Antibody Fv design against a DUF1905 protein

The target was a DUF1905 domain-containing protein from Erysipelotrichales, possibly a single domain of a longer chain. Its site spanned strands carrying R37, T39, V44, R78 and K80, a loop with E41 and D42, and helical Q67 and Q68 leading into a loop from L69 to S74. All structures and binding effects described here were computed, and none was measured.

Target sequence: MIYTFTENLYRQGNRYFIRIPFNVWETCNQKGMLPVRVTVEDTVFECKLISKGAGTYFIPVSKAVVQQLNSEVSYLFRLKSSVN

Starting Fv: VH: QVQLTESGPGLVAPSQSLSITCTVSGFSLSRYNVHWVRQPPGKGLEWLVVIHRGGTANYNSALKSRLSISKDNSKSQVFLKMNSLQTDDTAMYYCARVQRHHYWGQGTTLTVSS VL: DIELTQSPATLSVTPGDSVSLSCRASQSVGDNLHWYQQKSHESPRLLIKYMSILESGIPSRFSGSGSGTDFTLSINSVETEDFGMYFCQQIGIKSHTFGGGTKLEIK

This is the structural model for those sequences.
Amino acid sequence: MIYTFTENLYRQGNRYFIRIPFNVWETCNQKGMLPVRVTVEDTVFECKLISKGAGTYFIPVSKAVVQQLNSEVSYLFRLKSSVN
Amino acid sequence: QVQLTESGPGLVAPSQSLSITCTVSGFSLSRYNVHWVRQPPGKGLEWLVVIHRGGTANYNSALKSRLSISKDNSKSQVFLKMNSLQTDDTAMYYCARVQRHHYWGQGTTLTVSS
Amino acid sequence: DIELTQSPATLSVTPGDSVSLSCRASQSVGDNLHWYQQKSHESPRLLIKYMSILESGIPSRFSGSGSGTDFTLSINSVETEDFGMYFCQQIGIKSHTFGGGTKLEIK
């Protein structure tokens, strides 16, 4: 399944994150460690989501990926879950 | 208005090096990526390289040993270099921006011939 | 690297016919598949992005569908302006491969 949403890139120190704006347990029927593929326009990367509990998840974004993204506006994220 | 314009030498002898410039207007190279794509006469499109806003690049693996890309943000120019040219490098060369909206240049023809 | 195979190589049709063009990937690309039109002596024009999303300004007679490896571009009631080349492109982590193209020509 592919999930589409618009969110901002958040910076904390030298780390970058995107909050997933829905409850991943409820929407994706998926729990625990979640490997995903993320697409933003011409940029594609893979990561494991960061859980904050209760179905709240964040996308960790590397500095290398940040240097590919247009950083001034909200991004349209295309998230591919490992769940069919 | 967003525009990309390719310029190059037109005709080059085999074994020489190519340098093609993409000049952009209407956007900043510090904020957008630029792709190069070529098309041999009567044939399909071949993706060559992307240079990212931050200056890193990803290359077509089959051509990586002969390609290099750089840019000058202040001049709004992207530079494509290809070494060891052969006749099958004859093609139309395009630059493109494909973030937000897709914009393509008109292309510049390179002929590799003795 | 991911290969994209387009078929058929040439489609000969009469204006008013409906057609389907195929693009197959050597491995799954999810929905990271774009379709382009290229008319003679022109730059490529984006038609469909992410398998099925119609680009702004493209006529609704164009549509896209598929799965992670098998993709179809459909043209409902071909118009004379639609003749030309059609390319699929996958968007990957390090590369952005094109298919070999399908020529749509008048019968």

Residues are numbered sequentially along each chain, not by an antibody scheme. In the starting model, the heavy-chain loops lay against target E41, D42 and the stretch from V66 to V73, while the light-chain loops mostly faced the strands.

The first candidate was heavy-chain H52N, in CDR-H2, where the histidine rested against target Q68. It was predicted to bind worse than the starting design. Asparagine still reached Q68, so the contacts did not explain the loss, though the ring may have covered that glutamine better.

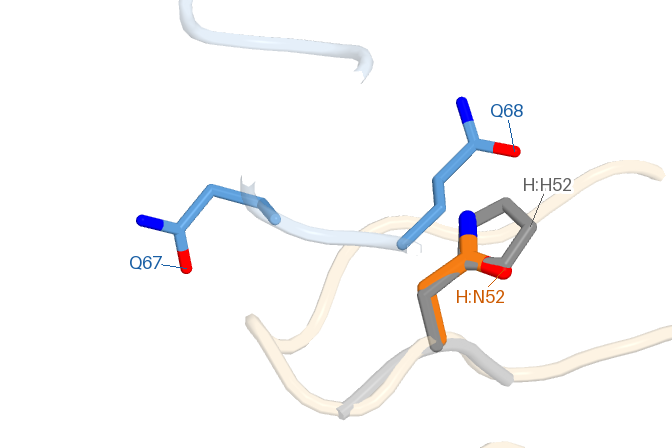
Heavy-chain H52N beside target Q67 and Q68, with the old side chain in gray, the new one in orange and target residues in blue. Throughout, dashed lines are the polar contacts of just the one model drawn; only those that persist from model to model count as bonds in the text.

Next door, heavy-chain R53G replaced an arginine that hydrogen-bonded to the backbone of target V66 and L69 and lay against Q67 and L69. The result was a large predicted loss. The complex could not be modelled reliably, so no new contacts could be read. Glycine presumably left this surface uncovered and loosened the loop.

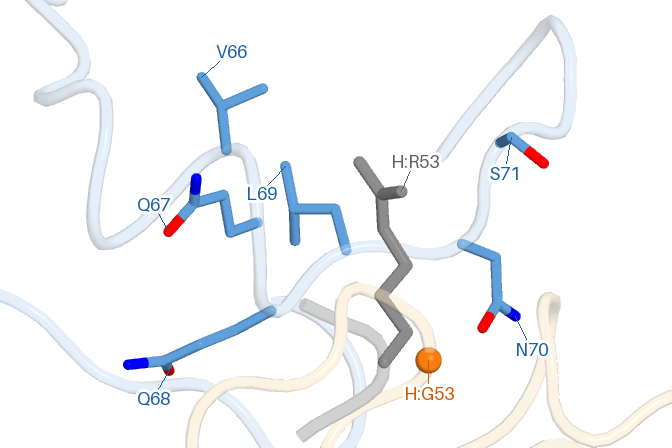
Heavy-chain R53G with target V66 through S71.

Light-chain Y50E altered a CDR-L2 tyrosine that hydrogen-bonded to the backbone of target E41 and leaned on R78. Predicted binding was about the same, and the starting design remained the running best. Glutamate kept the R78 contact and formed salt bridges with R78 and K80, but lost the E41 bond. The gains and costs may have cancelled.

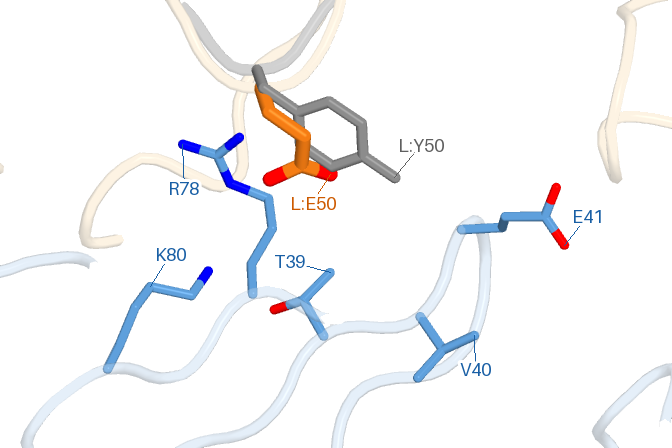
Light-chain Y50E among target T39, V40, E41, R78 and K80.

In CDR-L3, light-chain I91L changed an isoleucine that sat against target D42. This mutation was expected to reduce affinity sharply. No dependable binding arrangement emerged. Leucine differs from isoleucine only in where it branches, which suggested that the fit beside D42 was sensitive to shape.

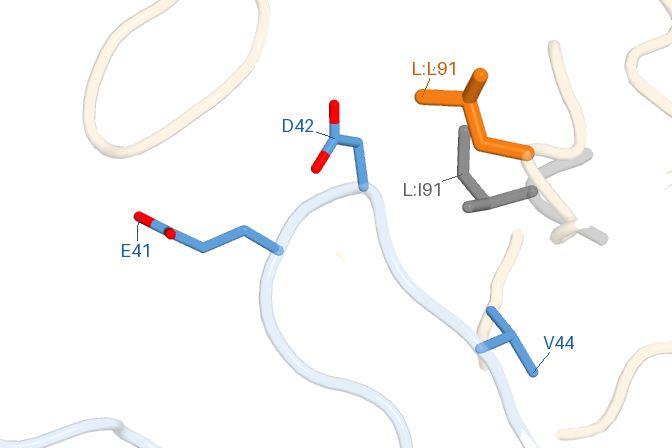
Light-chain I91L, laid onto the earlier design's pose, near target E41, D42 and V44.

Heavy-chain R53Q returned to the arginine that bonded to the target V66 and L69 backbone. The candidate was predicted to bind far worse. Its placement on the target was uncertain. Glutamine can donate hydrogen bonds, but perhaps it was too short to reproduce arginine's and too polar to compensate through nonpolar contact.

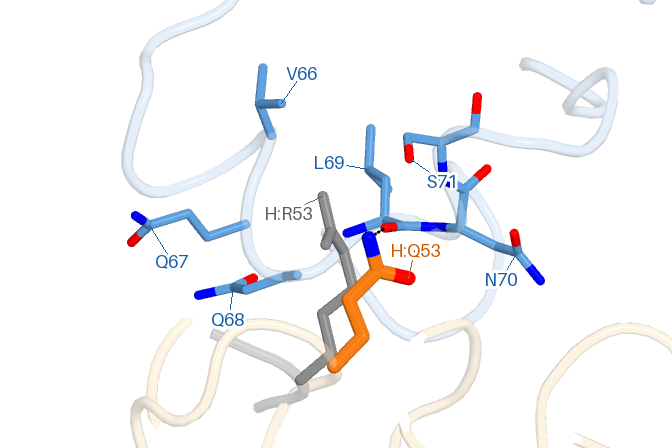
Heavy-chain R53Q with target V66 through S71.

Heavy-chain R53D put an acid in place of the same arginine, alongside target Q67 and L69. A large loss was predicted, again without a trustworthy model of the complex. Aspartate cannot donate hydrogen bonds to backbone carbonyls and offers little nonpolar surface, so it probably had no good way to engage this segment.

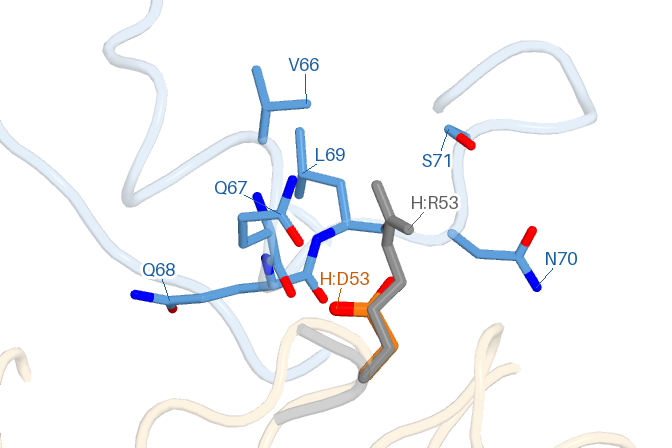
Heavy-chain R53D, laid onto the earlier design's pose, with target V66 through S71.

Light-chain N32R, in CDR-L1, replaced an asparagine that touched and hydrogen-bonded to target T39. It was expected to reduce affinity greatly. Arginine still touched T39 but lost the hydrogen bond and brought its positive charge close to target R37, a likely source of repulsion. The effect spread across the interface. Heavy-chain N33 and V98 lost their contacts with target D42, and heavy-chain R31 traded its salt bridge with E72 for contacts with S71.

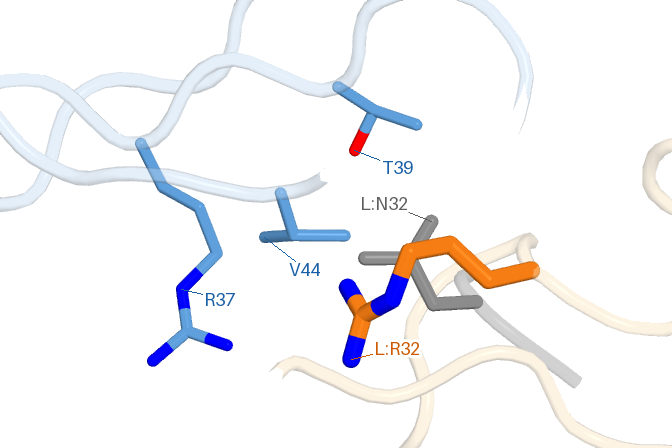
Light-chain N32R near target R37, T39 and V44.

Light-chain Y50A cut the tyrosine that met target E41 and R78 down to a methyl group. This candidate was predicted to bind better and became the running best. Alanine kept contact with R78 and gave up the E41 bond, while light-chain N32 gained a hydrogen bond to R78. Removing the ring may have let that arginine settle toward CDR-L1.

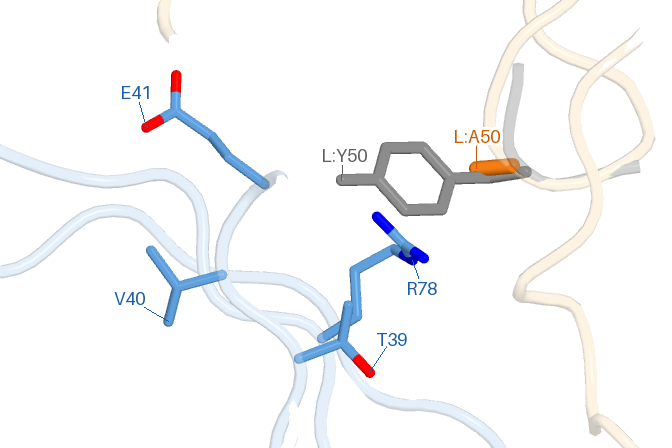
Light-chain Y50A among target T39, V40, E41 and R78.

With that alanine retained, heavy-chain N33R changed a CDR-H1 asparagine that hydrogen-bonded to target D42 and the backbone of Q68. The prediction was for much worse binding. The model gave no reliable view of the interface. Although arginine might pair with D42, it was probably too long for a space where compact asparagine linked two parts of the target.

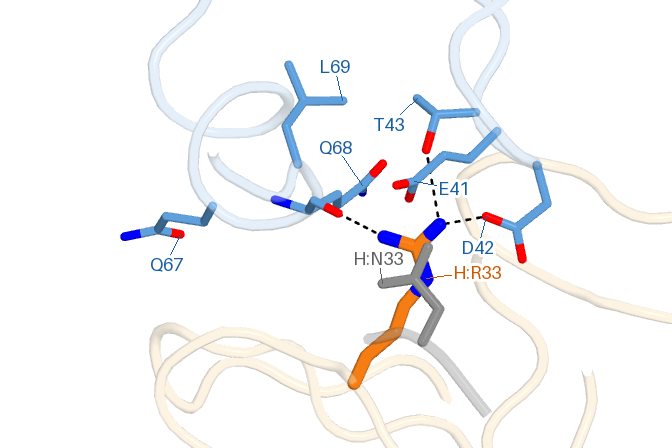
Heavy-chain N33R between target E41 to T43 and Q67 to L69.

Light-chain N32D changed the asparagine that now hydrogen-bonded to both target T39 and R78. It was expected to enhance affinity and joined Y50A in the running best. Aspartate kept the T39 contacts and made salt bridges with R37, R78 and K80. Light-chain D31 also gained a salt bridge to K80, and the light-chain I91 backbone bonded to R37. A negative charge on a side chain of nearly the same shape seemed well matched to this basic patch.

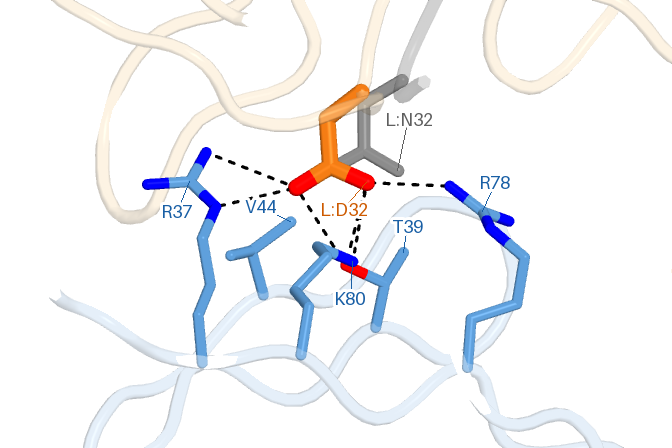
Light-chain N32D with target R37, T39, V44, R78 and K80.

Light-chain D32Q then exchanged that aspartate, with its T39 bond and salt bridges to the basic patch, for a longer neutral amide. The outcome was a large predicted loss. Glutamine merely rested on target T39. The links from light-chain D31 to K80 and from light-chain I91 to R37 also disappeared, suggesting that the aspartate helped organize its neighbors' contacts.

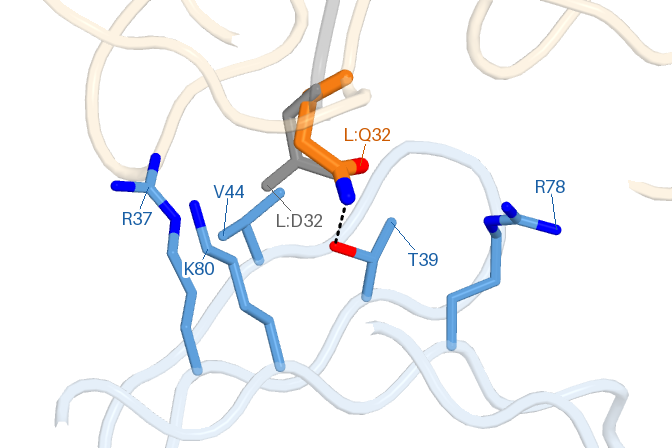
Light-chain D32Q with target R37, T39, V44, R78 and K80.

Heavy-chain R31K altered a CDR-H1 arginine that had paired with target E72 at the start but only grazed N70 and S71 in the running best. Predicted affinity was essentially unchanged, and the arginine stayed. Lysine formed a salt bridge with E72, and its backbone bonded to N70. These contacts may have been too exposed to water to add much.

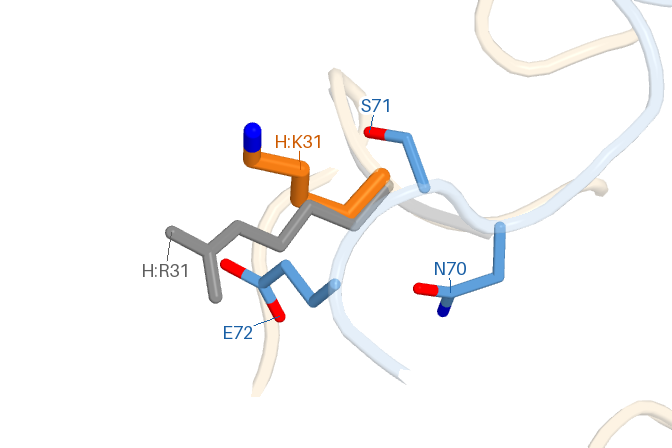
Heavy-chain R31K beside target N70, S71 and E72.

Light-chain D32I placed a branched hydrocarbon where aspartate engaged target T39, R37, R78 and K80. It was predicted to bind far worse. Isoleucine lay against T39 and R78 but could make no polar bonds with its side chain. Light-chain D31 lost its salt bridges, and light-chain I91 lost its bond to R37. New contacts from heavy-chain Y32 to E72 and light-chain I93 to R37 apparently could not replace the charge pairing.

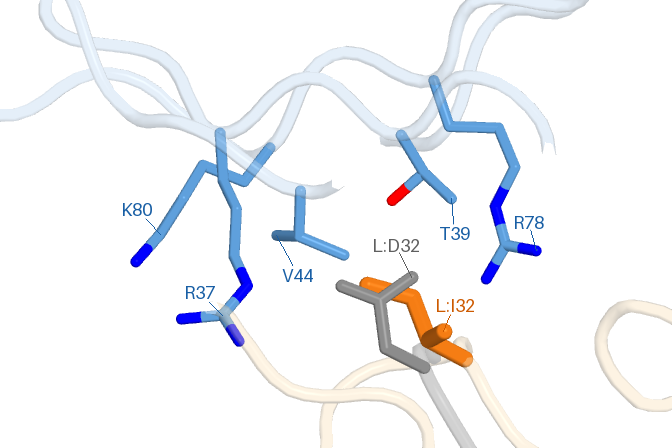
Light-chain D32I with target R37, T39, V44, R78 and K80.

In CDR-H3, heavy-chain R100S shortened an arginine that formed a salt bridge with target E72 and bonded through its own backbone to E41. Little change was predicted, so the mutation was not kept. Serine lost E72 but preserved the backbone bond, implying that the long charged side chain contributed little overall.

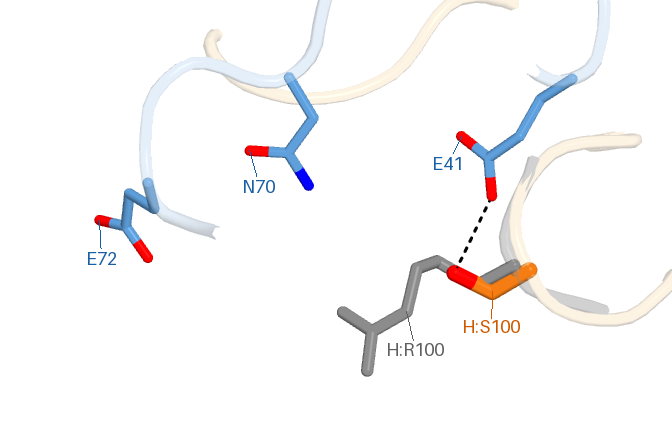
Heavy-chain R100S near target E41, N70 and E72.

Heavy-chain R53L replaced the arginine that, in the running best, hydrogen-bonded to target S71 and the V66 and L69 backbone and touched Q67 and N70. It gave a predicted gain and was carried forward. Leucine made none of those hydrogen bonds, but nestled against Q67, Q68, L69 and N70. Heavy-chain T56 gained contact with Q67, and heavy-chain R100 bonded to the S74 backbone, while heavy-chain Y32 left N70 and heavy-chain Q99 lost its bond to Q68.

Positive charge was therefore not required at heavy-chain 53. Close nonpolar contact could apparently substitute for arginine's bonds in a way that glycine, glutamine and aspartate could not, although those three were tried before the light-chain changes.

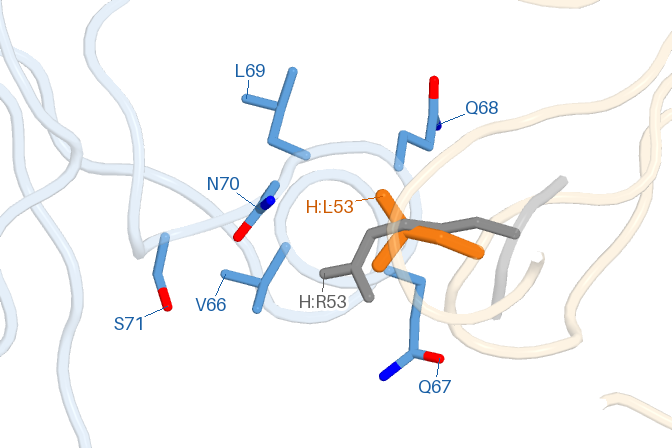
Heavy-chain R53L with target V66 through S71.

Light-chain A50E put glutamate in place of the alanine that touched target R78. This was expected to reduce affinity severely, and the mutation was dropped. With no reliable complex, the cause could only be inferred. Glutamate had matched tyrosine here in the starting design, but it now replaced the more favorable alanine, and light-chain D32 had joined D31 at the basic patch. Another acid may have crowded and repelled them.

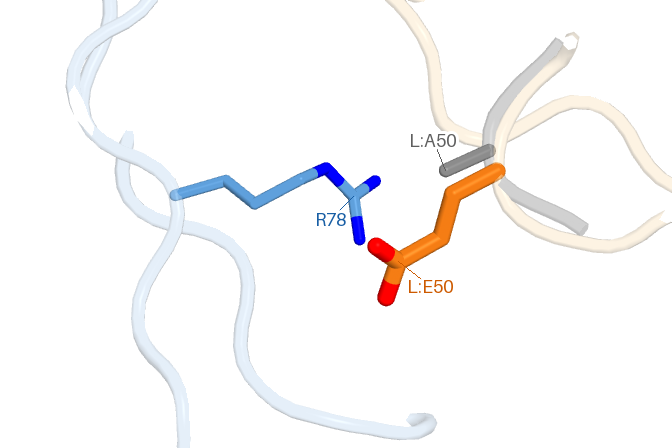
Light-chain A50E, laid onto the earlier design's pose, beside target R78.

Heavy-chain R31D reversed the charge of an arginine that, in the running best, was again paired with target E72. Predicted binding stayed about level, and the running best stood. Aspartate hydrogen-bonded to N70 instead, and heavy-chain N33 made added contact with D42. Together with the lysine result, this suggested that charge mattered little at this position.

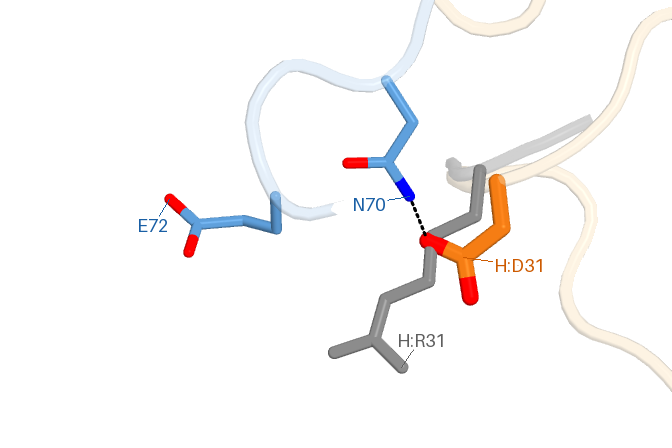
Heavy-chain R31D beside target N70 and E72.

The best design overall combined light-chain Y50A and N32D with heavy-chain R53L. It was predicted to bind far better than the starting design, and its interface was modelled with confidence.

Final Fv: VH: QVQLTESGPGLVAPSQSLSITCTVSGFSLSRYNVHWVRQPPGKGLEWLVVIHLGGTANYNSALKSRLSISKDNSKSQVFLKMNSLQTDDTAMYYCARVQRHHYWGQGTTLTVSS VL: DIELTQSPATLSVTPGDSVSLSCRASQSVGDDLHWYQQKSHESPRLLIKAMSILESGIPSRFSGSGSGTDFTLSINSVETEDFGMYFCQQIGIKSHTFGGGTKLEIK

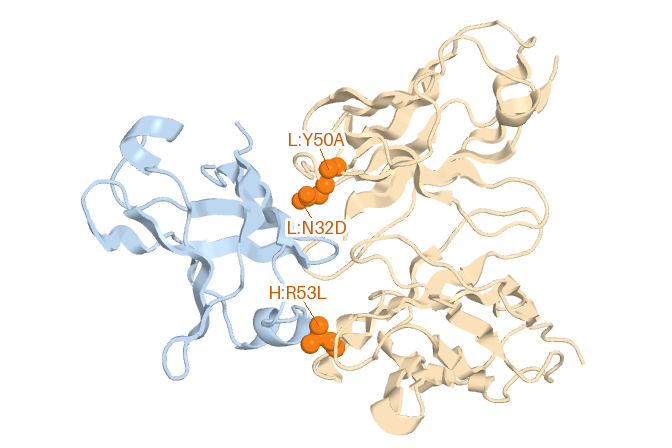
The final complex, with the target in pale blue, the binder in pale orange and side chains that differ from the start as orange spheres.

The predictions favored a binder that met three parts of this target in different ways. At the basic patch of R37, R78 and K80, they favored a short acid at light-chain 32, bonded to T39 and supported by light-chain D31, with a small alanine at light-chain 50. Arginine, glutamine or isoleucine at light-chain 32 fared poorly, as did an extra acid at light-chain 50 in the improved design.

Around target D42, the predictions favored keeping the compact heavy-chain N33 and the branching of light-chain I91, and arginine and leucine, respectively, were changes to avoid. Heavy-chain H35, V98 and Q99 also met D42 but were not varied. Along target Q67 to N70, they favored histidine over asparagine at heavy-chain 52 and a hydrophobic leucine at heavy-chain 53, where glycine, glutamine and aspartate were strongly disfavored. Salt bridges to target E72 from heavy-chain 31 or 100 offered little predicted advantage.